Engineer: The target is DhaL, the ADP-binding subunit of bacterial dihydroxyacetone kinase: MITKSHLIEWLRACDAIYTENKTYLTQLDTAIGDADHGNNMHRGFRKVGEQLDSLADKDIGALLKAVAMTLISTVGGASGPLYGTFFLQAAGKASGLNELNAAQMADVLEAGIGGIKMRGKASAGDKTMLDAFIPALEAFRTTPDDLQTALNNAADAAEKGAEDTIPLIARKGRASYLGERSRGHKDPGATSAAMMLRELAKAAEGDA

The starting nanobody, numbered sequentially along its chain, is: EVQLVESGGGLVQAGGSLRLSCVASGITISNLEMAWYRQPPGNERDWVATIARLGTYYADSVKGRFTVSRDNAKNTLYLQMNSLEPEDTATYYCWDVYSMIWGQGTLVTVSS

Where does it sit?

Analyst: The structures are models, and every effect on binding is a prediction from scoring them. The nanobody's CDR2 meets an acidic target helix around E159 and E163, along with neighboring I166 and P167. CDR3 meets a helical patch around target Y24 and Q27, while CDR1 and the framework reach the target loop from R183 to K186. Each design is compared with the best so far, the reference.

Engineer: What does E33Y/A52Y do, in CDR1 and CDR2?

Analyst: It is expected to reduce affinity sharply. Binder E33 lies against target K186 and hydrogen-bonds to its backbone, while A52 touches target E163. Two bulky rings may crowd these spots, but the variant has no reliable pose to confirm that.

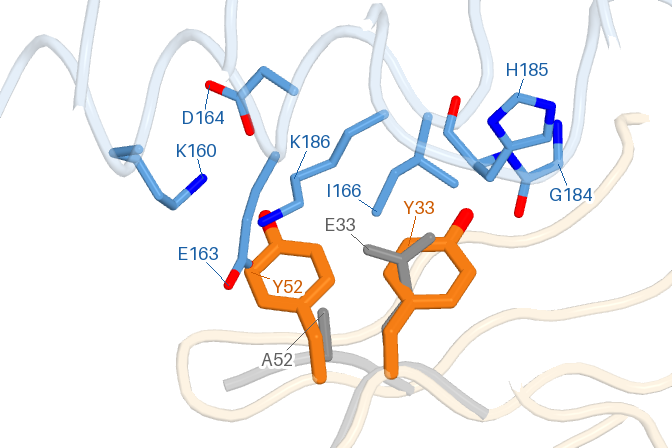
E33Y/A52Y is overlaid on the reference pose near target E163 and K186, with old side chains gray, new ones orange and target residues blue. Throughout, dashed lines are the polar contacts of just the one model drawn; the text goes by what most predictions agree on, which may be fewer bonds.

Engineer: And E33Q/Y57V?

Analyst: This design is far inferior by the score, with no dependable placement. Glutamine removes the negative charge beside target K186. In CDR2, valine gives up the Y57 ring that covers target I166 and P167, and the hydroxyl that can bond to target E163. Either loss could matter.

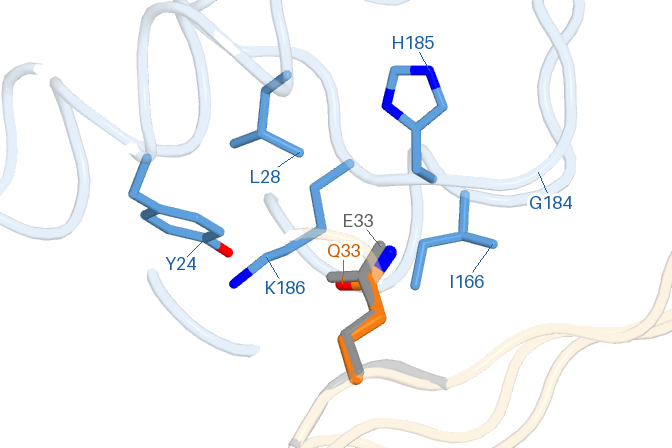
E33Q is overlaid on the reference pose near target Y24 and K186.

Engineer: What about T50R/R53T/L54F, all in CDR2?

Analyst: A large reduction in affinity is expected. In the reference, T50 touches target I166 and bonds to the G184 backbone, R53 forms a salt bridge with target E159, and L54 rests along the same helix. The replacements add bulk and remove that charge pair, though the uncertain pose leaves the cause open.

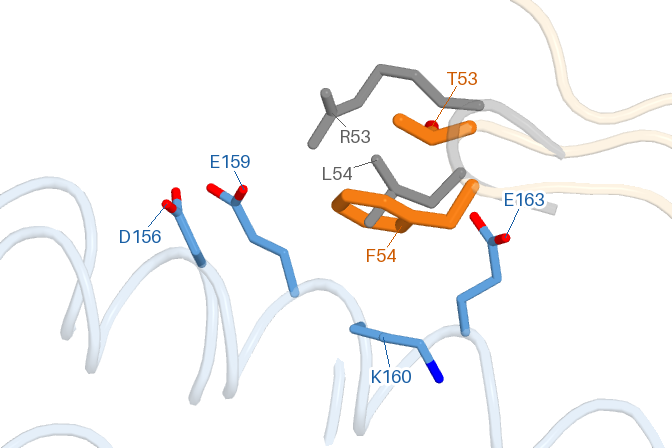
R53T and L54F are shown with target D156, E159, K160 and E163.

Engineer: How does Y57N/V97L fare?

Analyst: By the score it is much inferior, and its position on the target is unresolved. Asparagine can hydrogen-bond but lacks tyrosine's reach and broad face. V97, in CDR3, only grazes target Y24, Q27 and L28, so I suspect the lost ring more.

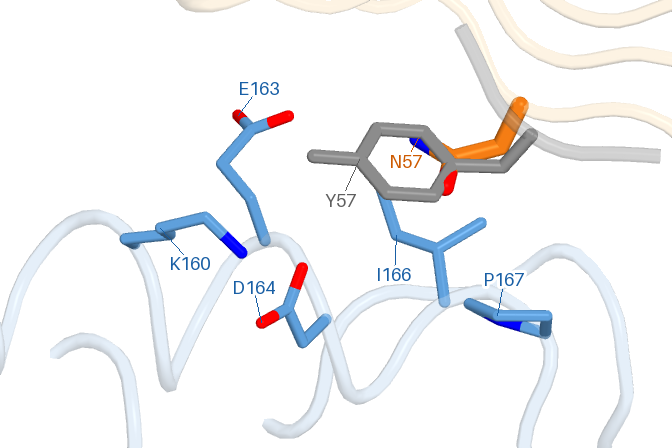
Y57N is shown with target E163, D164, I166 and P167.

Engineer: And Y57K with the same V97L?

Analyst: Affinity is expected to fall steeply. K57 makes a salt bridge with target D164 and L97 contacts target L28, but position 57 loses its contact with target P167 and its hydrogen bond to E163. Binder T50 and G55 also lose hydrogen bonds. A new charge pair apparently does not compensate.

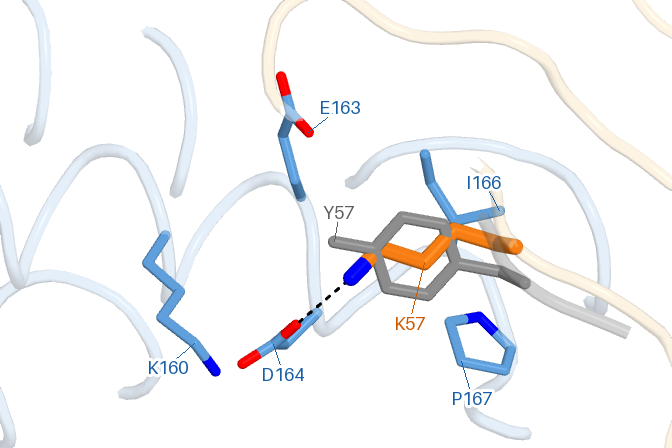
Y57K is shown with target E163, D164, I166 and P167.

Engineer: What happens with T50F/M100H?

Analyst: It comes out far inferior by the score. Phenylalanine puts a ring where a small hydroxyl side chain bonds to target G184. In CDR3, histidine replaces a flexible methionine lying on target Q27 and T30. Poor fit is plausible at either spot, but no convincing pose emerges.

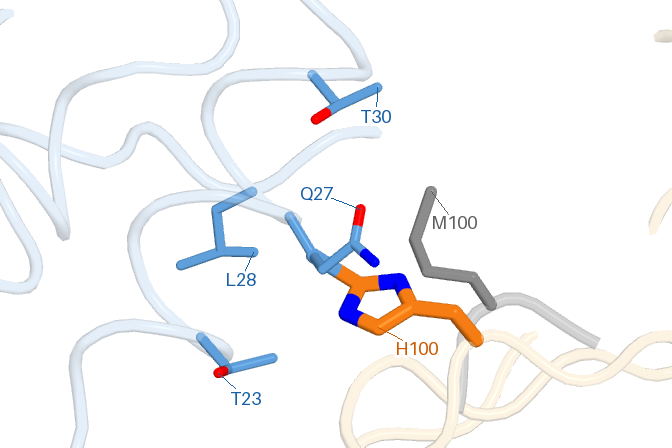
M100H is shown with target T23, Q27, L28 and T30.

Engineer: How about Y98L/S99N in CDR3?

Analyst: Expected affinity is about unchanged, so the reference stays. Leucine rests on target Y24 as tyrosine does, suggesting that this contact needs no aromatic ring. S99 only brushes target Q27, and N99 has no lasting partner.

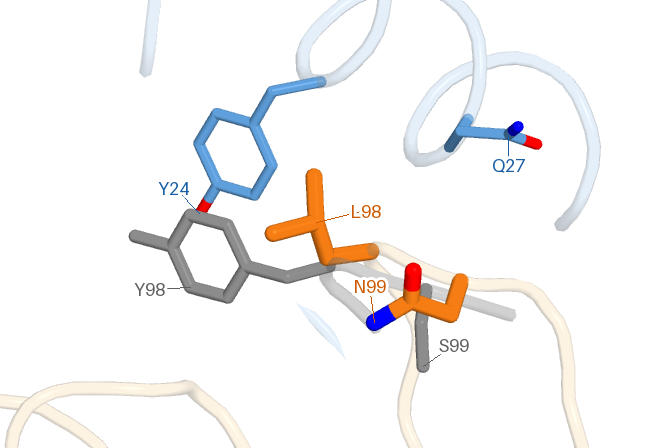
Y98L/S99N is shown with target Y24 and Q27.

Engineer: What does L54F/Y57R give?

Analyst: A design far inferior by the score, without a trustworthy pose. Arginine might seem suited to an acidic helix, but it cannot reproduce tyrosine's ring over target I166 and P167. Phenylalanine also alters the side chain against target E159 and K160, so the effects are entangled.

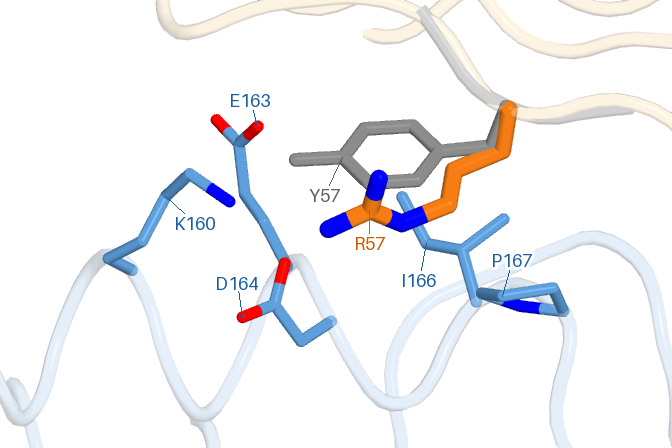
Y57R is overlaid on the reference pose near target E163, D164, I166 and P167.

Engineer: And L32Y/M34T, in CDR1?

Analyst: This pair is expected to enhance affinity and becomes the reference. Neither position steadily touches the target before or after. Binder E33 gains a hydrogen bond to target Y24, though it also nears the like-charged E163. Binder Y98 gains contact with target T23, and T50 loses its bond to target G184. The replacements may reshape CDR1, but the contacts alone do not explain the gain.

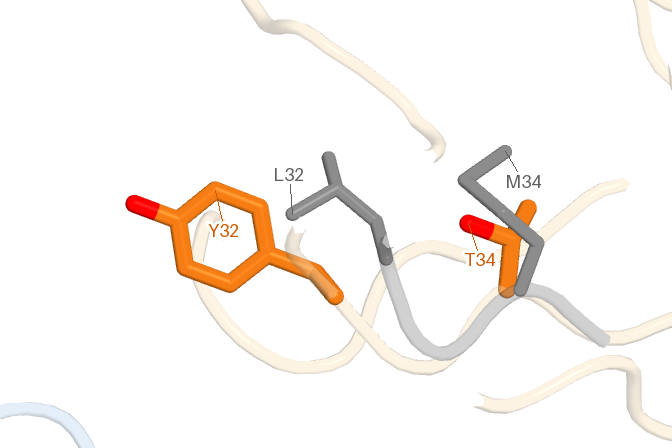
L32Y/M34T is shown with no target residue near enough to draw.

Engineer: On that reference, what does L54R/Y57R/Y98T do?

Analyst: It is expected to reduce affinity greatly, and cannot be placed with confidence. Two arginines replace side chains that lie against the target's E163 helix, and threonine shortens the one covering target T23 and Y24. Added positive charge seems a poor exchange for that packing.

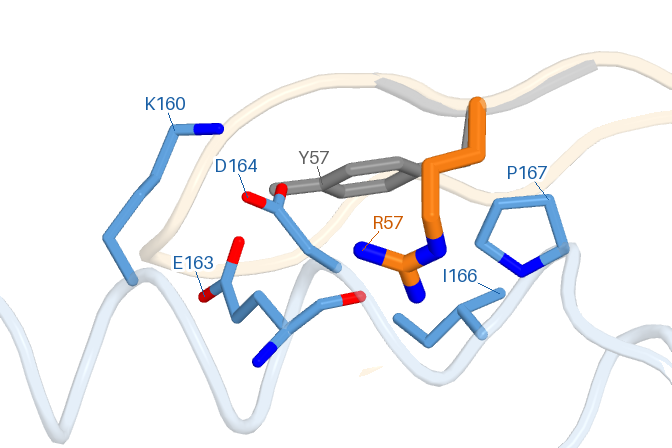
Y57R is overlaid on the reference pose beside target K160, E163, D164, I166 and P167.

Engineer: What about T50S/A52V?

Analyst: The score makes it far inferior. Serine removes a methyl group from the residue touching target I166, while valine adds branching against target E163. Both are modest changes, which suggests a tight fit here, although the pose is too uncertain to tell.

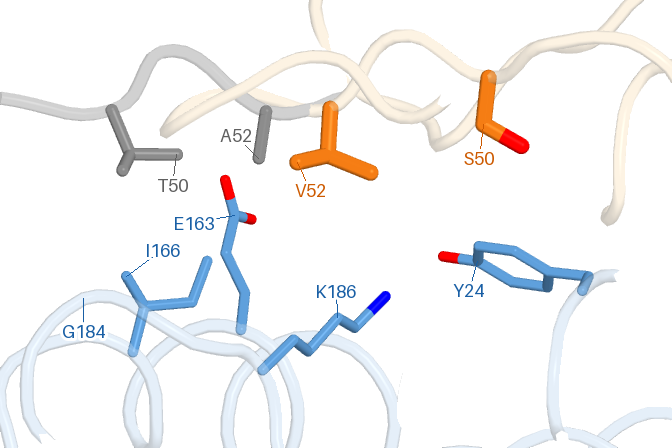
T50S/A52V is shown with target E163, I166 and G184.

Engineer: And L54Y/G55F?

Analyst: It is roughly level by the score and is not carried forward. Y54 hydrogen-bonds to target E159, F55 takes over the contact with target K160, and both keep their backbone bonds to target E163. However, binder R53 loses its salt bridge, and Y57 shifts its hydrogen bonding from target E163 to D164. There seems to be room for rings here, with gains and losses balancing.

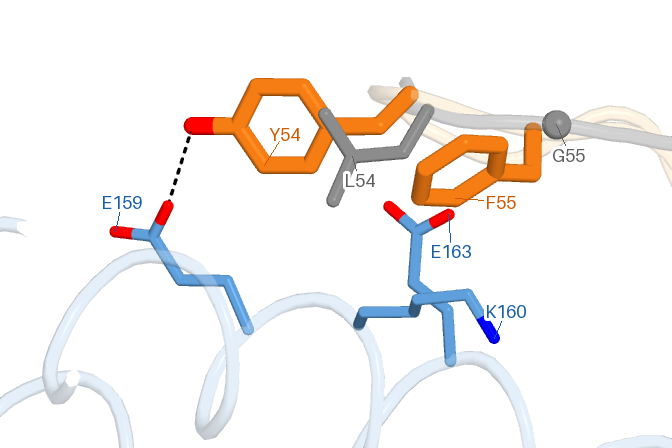
L54Y/G55F is shown with target E159, K160 and E163.

Engineer: How does G55N/V97I compare?

Analyst: It is superior by the score and becomes the reference. N55 keeps glycine's backbone bond to target E163, and I97 touches target L28 as valine does in the previous reference. Binder Y57 switches its hydrogen bond to target D164, but that also happens with L54Y/G55F. Isoleucine may fill the space better, though neither replacement is isolated.

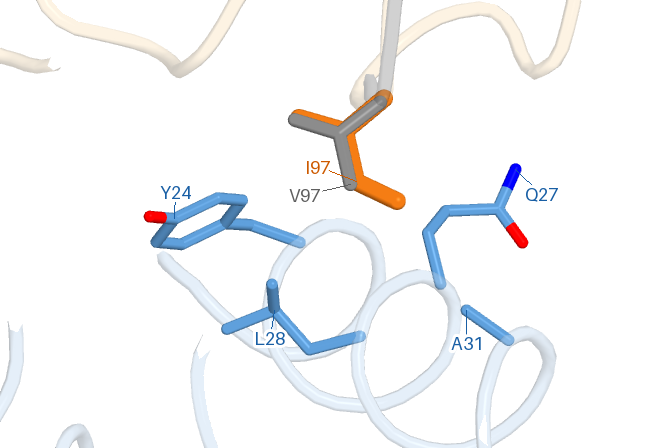
V97I is shown with target Y24, Q27, L28 and A31.

Engineer: What comes of E33V/R53K?

Analyst: Expected affinity drops a long way, and no reliable pose remains. In this reference E33 forms a salt bridge with target K186 and a hydrogen bond with target Y24, and valine can make neither. Lysine keeps the charge that R53 offers target E159, so E33V is the likelier cause.

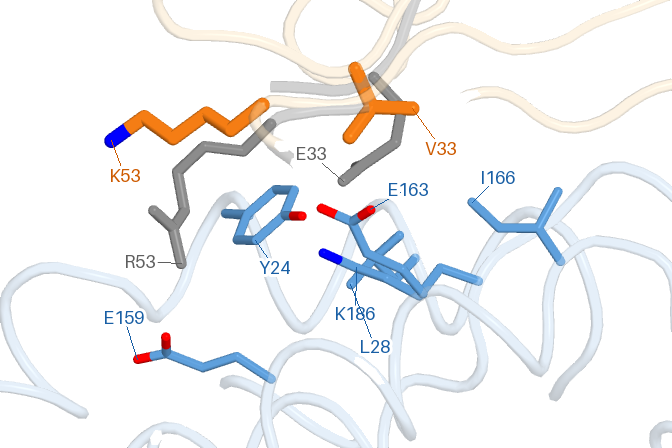
E33V/R53K is overlaid on the reference pose near target Y24, E159, E163 and K186.

Engineer: And I97V/Y98M/M100Q in CDR3?

Analyst: Enhanced affinity is expected, making this the reference. The restored V97 touches target Q27 as well as L28. M98 gives up target T23 but keeps the Y24 contact and a backbone bond to Q27. Q100 stays against target T30, and its amide can supply the new hydrogen bond to the Q27 backbone. Elsewhere, binder T50 regains its bond to target G184, N55 adds one to target E163, and W95 meets target A31. The benefit may be spread across the interface.

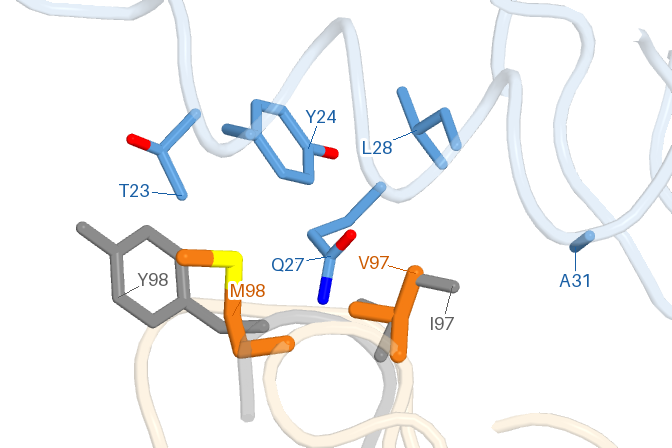
I97V and Y98M are shown with target Y24, Q27 and L28.

Engineer: Which design is best overall?

Analyst: That last one, carrying L32Y/M34T/G55N/Y98M/M100Q. It is far superior to the start by the score, and its modelled interface is confident. Its sequence is: EVQLVESGGGLVQAGGSLRLSCVASGITISNYETAWYRQPPGNERDWVATIARLNTYYADSVKGRFTVSRDNAKNTLYLQMNSLEPEDTATYYCWDVMSQIWGQGTLVTVSS

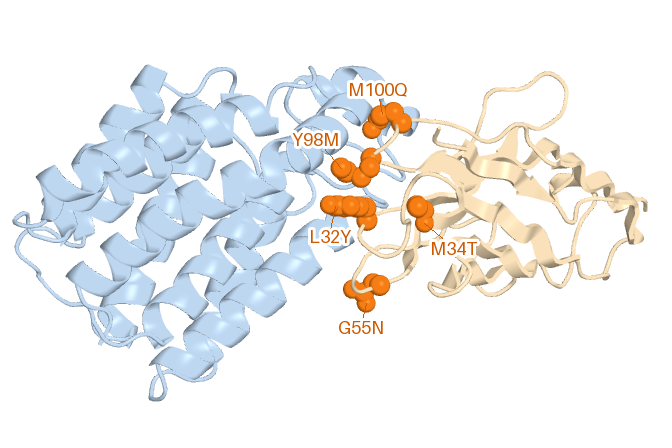
The final complex has the target in pale blue, the binder in pale orange and side chains that differ from the start as orange spheres.

Engineer: So what does this target want from a binder?

Analyst: The predictions favor a CDR2 that grips target E163 through backbone hydrogen bonds from positions 53 to 55, with small T50 and A52 alongside. They favor tyrosine at binder position 57, covering target I166 and P167 while bonding to a nearby acid, and glutamate at 33, between target K186 and Y24. Framework W47 and Y37, never varied here, complete the contact with the target's R183 to H185 loop.

In CDR3, they favor a branched hydrophobic residue at 97 against target L28, a sizeable nonpolar one at 98 against Y24, and glutamine at 100 beside Q27 and T30. The CDR1 pair Y32 and T34 is worth keeping, and in the final model Y32 reaches target Y24.

They disfavor replacing binder E33 or Y57, resizing positions 50 and 52, and trading packing for positive charge along the acidic helix. Every design changes several residues, so these preferences are inferences from combinations.